# Mutating a minibinder against glutaredoxin

The target is glutaredoxin from Betaproteobacteria.

Target sequence: MQLTLIGRSYCHLCDEMRVAVESALHLAGRPMADAILSHIDLDDFPALETRYGEWVPVLLLGTLDDGVEICHYHFDHAKWAALMSLPVGQVS

Starting binder sequence: SVMKEFKRLAKKYKNYPSLEYYYYRYEDYARALAKAGGPRERRKILRAARKALKKFKKRIKELQ

Predicted starting complex, target first:
């Protein structure tokens, strides 16, 4: 499972989101031990500024290309729980 | 003066939901300056704050 946290330098809300995500992954236990939390510093990517610049921090389930927004500004425990209860997009 | 102006505008437009985001930006830079380990880091933070304030002023103009 891949998560993407879009943040900025000098961002206390970004730090709070990271801590909340790490806590949520810890509570999920071993199935989430292989989860990847990728970090994007928006200040290093001006091309992304228009899309994300007024929304930081943004937590995505997936990558920049295919991700679904879980929440922005503050960790959304209800959306996290709802998304984690769904199948991982496997349709067979 | 960057931080004084940023603070003034952030407080002035705090009640505009589309601009509330910039109040968070001001708080971020104020906290970062309080934690900065030296003059080099302080200058980096102030440069980032100036860039954010410039965008904030542009957004204020667009909404008025």
């Amino acid at each position: 499972m891949q998560l993407t946290l879009i943040g900025r330098s000098y961002c206390h809300l970004c730090d709070e989101m990271r801590v909340a995500v790490e806590s949520a992954l810890h509570l999920a236990g071993r199935p989430m031990a292989d989860a990847i939390l990728s970090h994007i510093d928006l200040d290093d990517f001006p091309a992304l500024e228009t899309r994300y610049g007024e929304w930081v921090p943004v937590l995505l389930l997936g990558t920049l290309d295919d991700g679904v927004e879980i929440c922005h500004y503050h960790f959304d425990h209800a959306k996290w729980a709802a998304l984690m209860s769904l199948p991982v997009g496997q349709v067979s | 003066s960057v931080m004084k102006e940023f603070k003034r505008l952030a407080k002035k437009y705090k009640n505009y939901p589309s601009l509330e985001y910039y109040y968070y930006r001001y708080e971020d830079y104020a906290r970062a300056l309080a934690k900065a380990g030296g003059p080099r880091e302080r200058r980096k933070i102030l440069r980032a704050a100036r860039k954010a304030l410039k965008k904030f002023k542009k957004r204020i103009k667009e909404l008025q």

All structures and binding outcomes here are computed predictions, not measurements.

1. Y22N changes a tyrosine in binder helix 2 that rests against target Glu54 and hydrogen-bonds to it. The Y22N variant is predicted to gain affinity. Asn22 makes no lasting target contact, and binder Tyr21 loses its hydrogen bonds to target Arg8 and the Gly53 backbone, along with its contact with Tyr73. These losses do not explain the gain. The variant becomes the parent for further mutations.

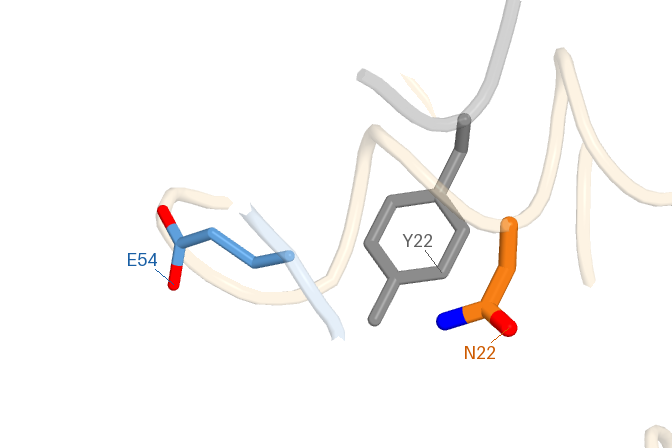
Y22N beside target Glu54, with the old side chain in gray, the new one in orange and the target in blue. Each close-up shows one of several predicted models, with close polar atoms joined by dashes; only those that persist from model to model count as bonds in the text.

2. R25E and Y29F in helix 2 come with I45M in helix 3. Binder Arg25 lies against target Arg8, despite their like charges, and hydrogen-bonds to the backbone of target Ser9 and Tyr10. Binder Tyr29 and Ile45 both touch that Tyr10. Here's the takeaway for this trio: predicted binding deteriorates sharply. No reliable pose emerges. Losing the backbone bonds may outweigh any relief of charge repulsion, though the mutations are not separated here. The parent stays.

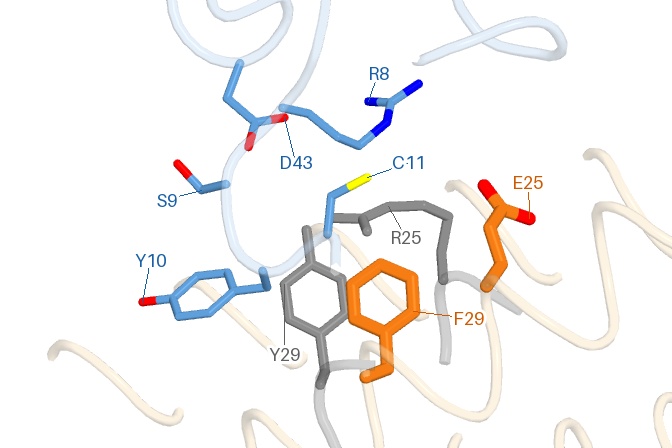
R25E and Y29F near target Arg8, Ser9, Tyr10 and Cys11.

3. E20Q removes the charge from a helix 2 glutamate that has no consistent target contact. Relative to the parent, E20Q greatly weakens the modelled association. Gln20 also finds no regular partner, while binder Tyr21, Tyr24 and Arg31 gain contacts with target Tyr73, Leu13 and His12, respectively. The contacts do not account for the loss, and Glu20 is retained.

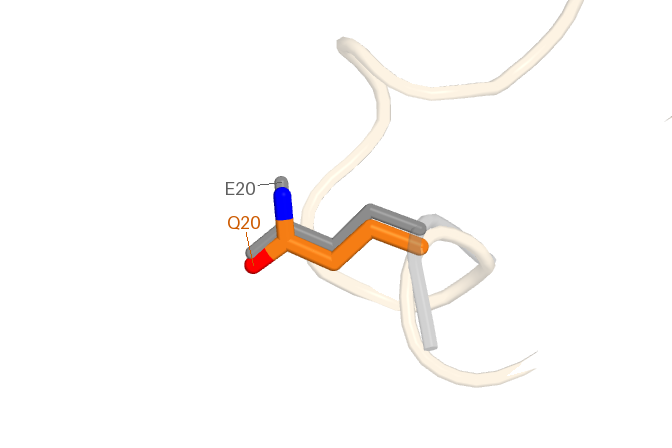
E20Q, with the parent laid onto the variant's pose and no target residue near enough to draw.

4. D28S shortens a helix 2 aspartate that sits against target Tyr10 and Cys11. Predicted binding verdict, D28S in the binder: about steady. Ser28 keeps the Cys11 contact and hydrogen-bonds to both the backbone and side chain of target His12. Binder Tyr21 regains its bonds to target Arg8 and Gly53 and reaches Val56, while binder Lys55 loses its packing with target Glu49 and its closeness to Arg8. Gains and losses may roughly cancel. The parent is unchanged.

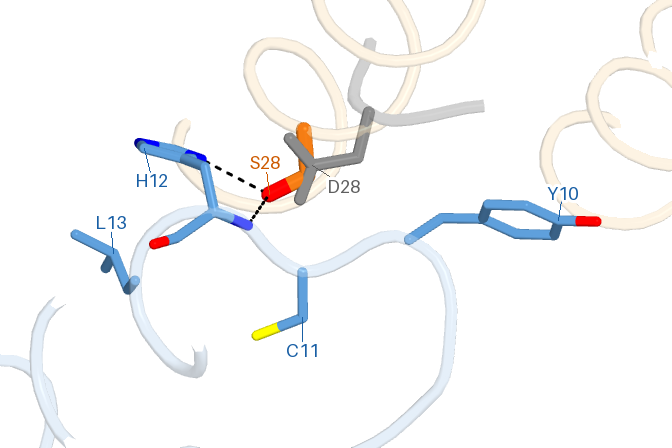
D28S among target Tyr10, Cys11, His12 and Leu13.

5. S18K, in a binder loop, joins D28S and R31H in helix 2. In the parent, Ser18 hydrogen-bonds to target Glu54, Asp28 meets target Tyr10 and Cys11, and Arg31 grazes target His12. This variant is predicted to lose affinity. Lys18 has no stable partner, Ser28 touches Cys11 and bonds to His12 only through its backbone, and His31 leans on His12. Since D28S alone is roughly neutral, the cost probably comes from S18K, R31H or the combination. The variant is dropped.

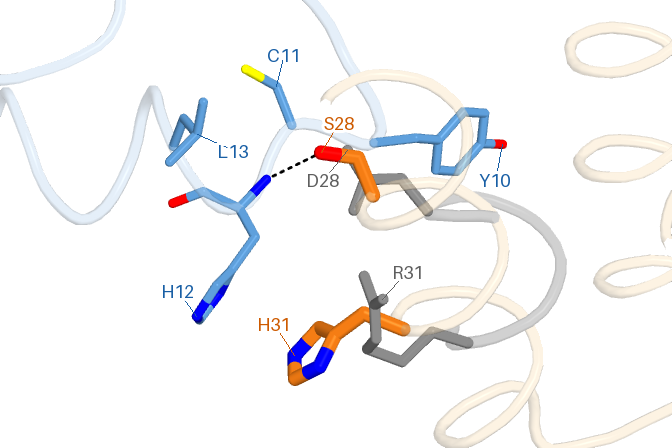
D28S and R31H with target Tyr10, Cys11, His12 and Leu13.

6. R25Q replaces the helix 2 arginine that lies along target Arg8 and bonds to the Ser9 and Tyr10 backbone. Here's the takeaway for R25Q: computed binding deteriorates severely. The binder cannot be placed with confidence. Glutamine can donate hydrogen bonds, but it is shorter and probably cannot reproduce the grip of arginine's guanidinium group on this target loop. Arg25 stays.

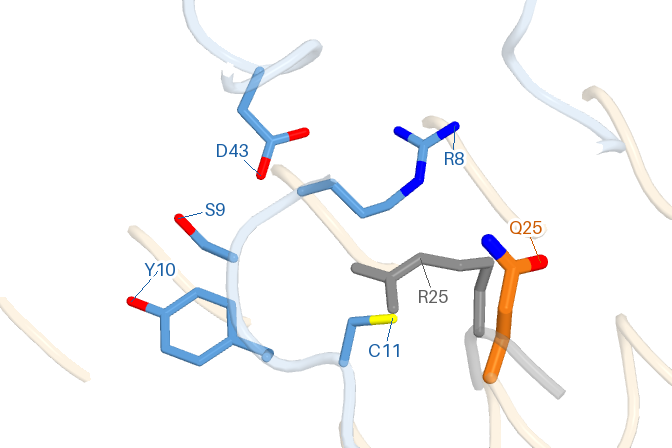
R25Q beside target Arg8, Ser9, Tyr10 and Asp43.

7. S18N in the loop accompanies D28L and A32W in helix 2. Binder Ser18 bonds to target Glu54, Asp28 contacts target Tyr10 and Cys11, and binder Ala32 also meets Tyr10. Relative to the parent, these mutations greatly weaken the predicted association. There is no dependable model of the complex. Leucine and tryptophan may crowd the Tyr10 loop, although no single mutation can be blamed. None is kept.

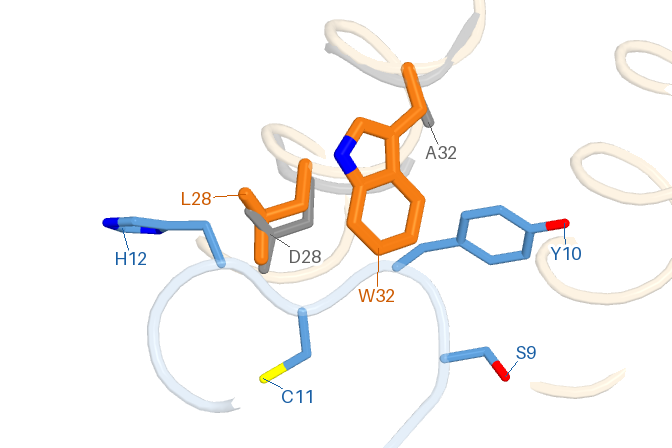
D28L and A32W, laid onto the parent's pose, near target Ser9, Tyr10, Cys11 and His12.

8. Y21N removes a helix 2 ring that lies over target Gly53 and Glu54. Predicted binding verdict, Y21N in the binder: worsened. Asn21 touches only Glu54 and the binder shifts, bringing its Tyr24 against target Leu13 while its Arg25 loses the bond to the target Tyr10 backbone. The broad ring likely helps seat the helix, so shrinking it disturbs contacts a turn away. Tyr21 is retained.

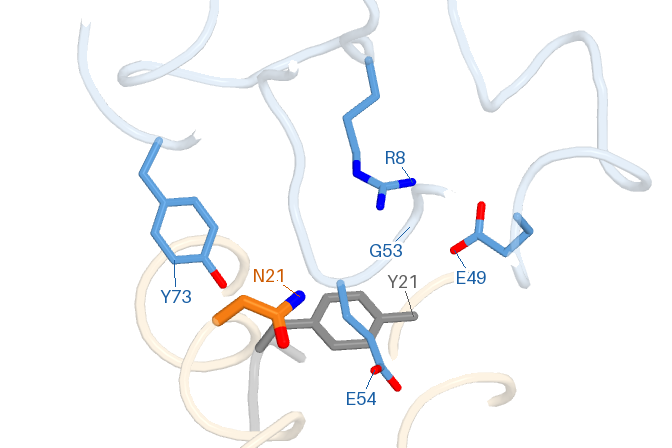
Y21N with target Arg8, Gly53, Glu54 and Tyr73.

9. D28S and Y29F in helix 2 combine with A48L in helix 3. All three original residues touch target Tyr10, and Asp28 also meets target Cys11. This variant is predicted to gain affinity. Ser28 contacts Cys11 and bonds to the backbone and side chain of target His12, Phe29 only brushes Tyr10, and Leu48 rests against it. Binder Glu20 now meets target Tyr73, and binder Tyr21 bonds to target Arg8 and touches Val56. Leucine may cover the Tyr10 ring better than alanine does, but its effect is not isolated from the other mutations. This variant, still carrying Y22N, becomes the parent.

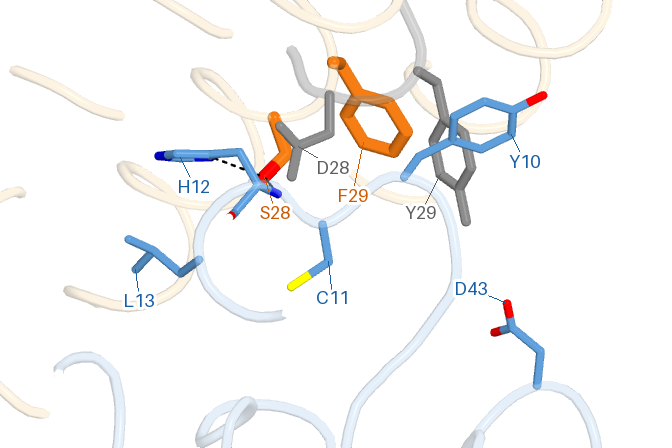
D28S and Y29F near target Tyr10, Cys11, His12 and Leu13.

10. S28Y replaces the helix 2 serine that touches target Cys11 and bonds to His12. Here's the takeaway for S28Y: predicted binding deteriorates steeply. No trustworthy pose is found. Serine and aspartate both fit here, whereas the variants with tyrosine or leucine fare poorly, suggesting little room against the target backbone. Ser28 stays.

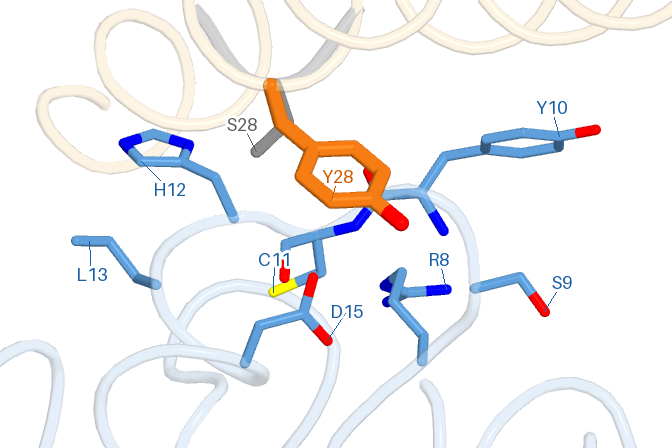
S28Y, laid onto the parent's pose, among target Tyr10, Cys11, His12 and their neighbours.

11. S18K lengthens the binder loop serine, which in this parent only skims target Glu54. Relative to the parent, S18K does not appreciably alter the modelled association. Lys18 likewise makes only glancing contact, so a positive charge near Glu54 does not guarantee a salt bridge. The position seems peripheral here, though that does not settle variant 5, where Ser18 had a hydrogen bond to lose. The parent is kept.

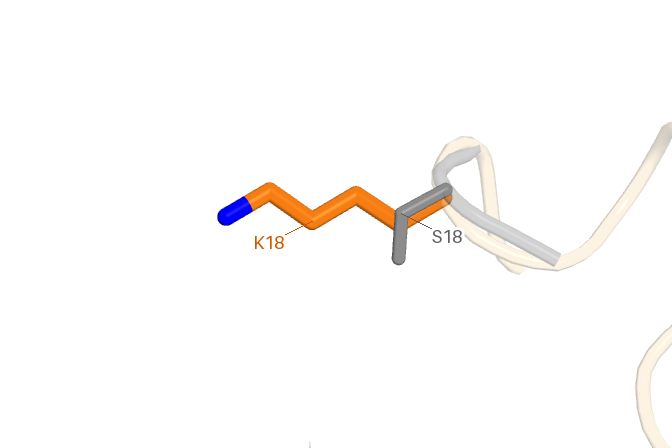
S18K, with no target residue close enough to draw.

12. Y24R changes a helix 2 tyrosine that nestles against target Leu13, Tyr73 and His74 and hydrogen-bonds to His74. Predicted binding verdict, Y24R in the binder: much worsened. The binder's placement becomes uncertain. This patch of leucine and rings probably suits an aromatic side chain with a polar tip better than a flexible, charged one. Tyr24 is retained.

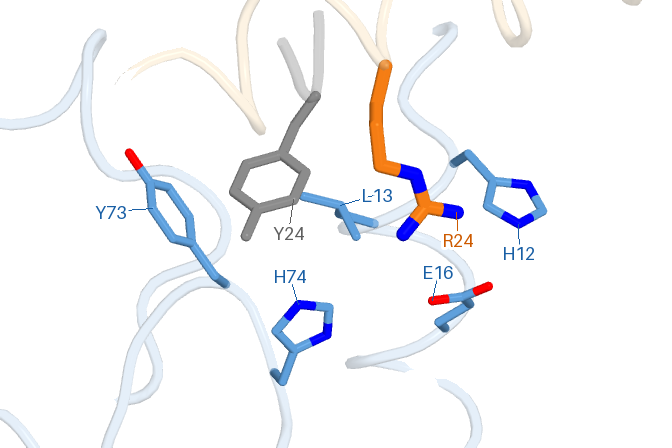
Y24R beside target Leu13, Glu16, Tyr73 and His74.

13. Y21K replaces the helix 2 tyrosine that now bonds to target Arg8 and contacts Gly53, Glu54, Val56 and Tyr73. The Y21K variant is predicted to lose a great deal of affinity. It yields no convincing bound arrangement. Like asparagine, lysine lacks the ring that appears to fill this site, and its charge may also repel Arg8. The mutation is discarded.

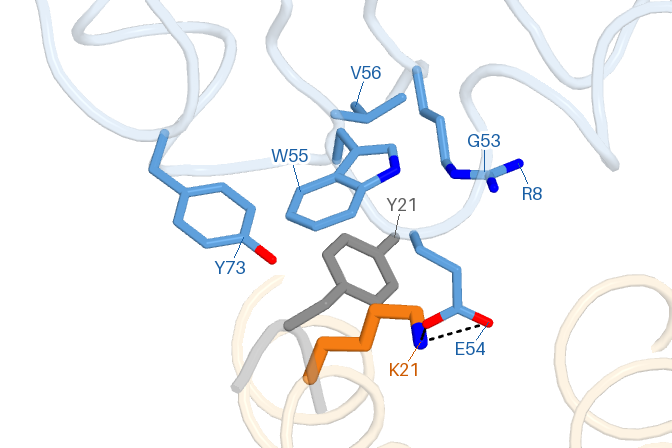
Y21K among target Arg8, Gly53, Glu54, Val56 and Tyr73.

14. R25M puts methionine in place of the helix 2 arginine that flanks target Arg8 and bonds to the Ser9 and Tyr10 backbone. Here's the takeaway for R25M: computed binding deteriorates greatly. Met25 holds no persistent target contact, although binder Lys44 gains one with Tyr10. Together with R25Q, this suggests that neither length nor polarity alone can replace arginine. The parent stands.

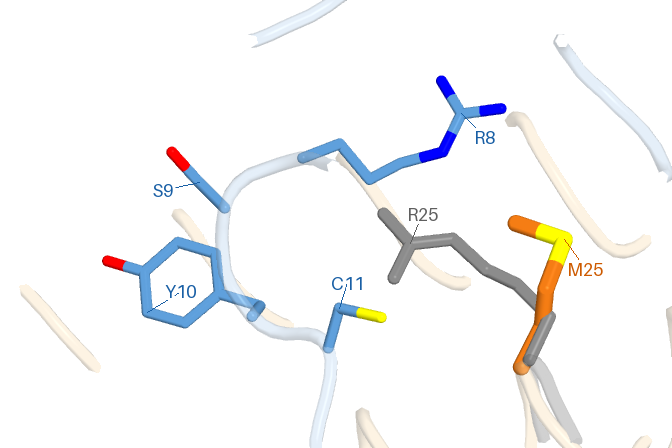
R25M near target Arg8, Ser9, Tyr10 and Cys11.

15. Y21I and R25K in helix 2 come with R59Y in helix 3. Binder Tyr21 bonds to target Arg8 and covers the patch around Gly53, binder Arg25 holds the target Ser9 and Tyr10 backbone, and binder Arg59 forms a salt bridge with target Glu54. Relative to the parent, the combination greatly weakens the predicted association. No pose is reliable enough to read. Losing the ring, the guanidinium bonds or the salt bridge could each contribute. None of the mutations is carried forward.

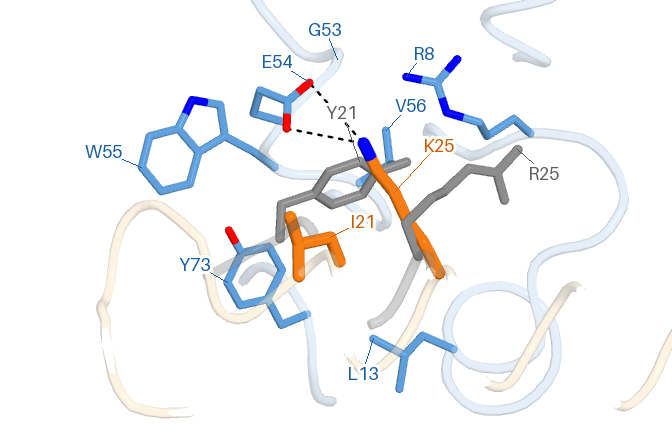
Y21I and R25K with target Arg8, Gly53, Glu54, Val56 and Tyr73.

16. N22Y restores the starting tyrosine in helix 2, where Asn22 has no regular target contact. Predicted binding verdict, N22Y in the binder: improved. Tyr22 again lies against target Glu54 and hydrogen-bonds to it, and binder Lys44 gains contact with target Tyr10. These contacts plausibly help, but the opposite mutation is favored in variant 1, so the effect may depend on the mutations adopted since. This variant is kept.

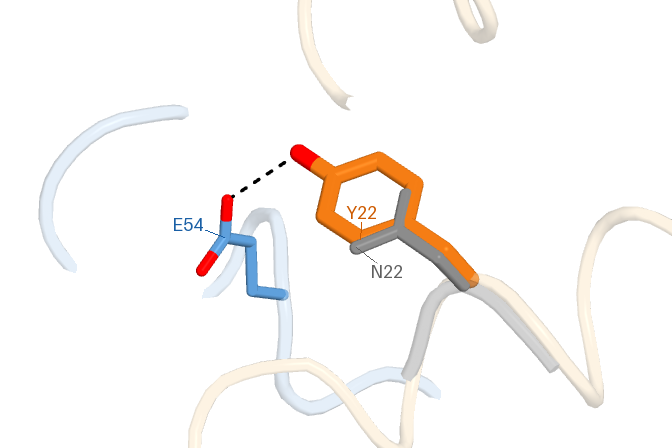
N22Y beside target Glu54.

Variant 16 is the best design overall. It differs from the start by D28S, Y29F and A48L, is predicted to bind far better, and has a confidently modelled interface.

Final binder sequence: SVMKEFKRLAKKYKNYPSLEYYYYRYESFARALAKAGGPRERRKILRLARKALKKFKKRIKELQ

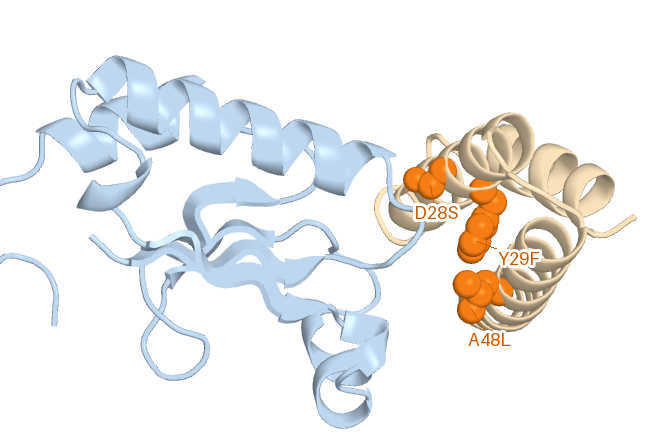
The final complex, with the target in pale blue, the binder in pale orange and side chains that differ from the start as orange spheres.

Against this target, the predictions favor an interface carried by binder helix 2. Tyrosine at 21 bonds to target Arg8 and lies against Glu54 and Tyr73, while tyrosine at 24 covers target Leu13, Tyr73 and His74. Arginine at 25 holds the target Ser9 and Tyr10 backbone and is preferred despite the nearby Arg8. Position 28 suits a small polar residue, with serine bonding to target His12.

Around target Tyr10, the predictions favor a largely nonpolar cradle of binder Phe29, Ala32, Ile45 and Leu48, although Ser28, Phe29 and Leu48 show their benefit only as a set. In that setting, binder Tyr22 is preferred beside target Glu54, and binder Lys55 and Arg59 form salt bridges with target Glu49 and Glu54, respectively. Binder Glu20 is favored over glutamine for reasons the contacts leave open. The predictions argue against removing the rings at binder positions 21 and 24, replacing Arg25, or adding bulk at 28 and possibly 32.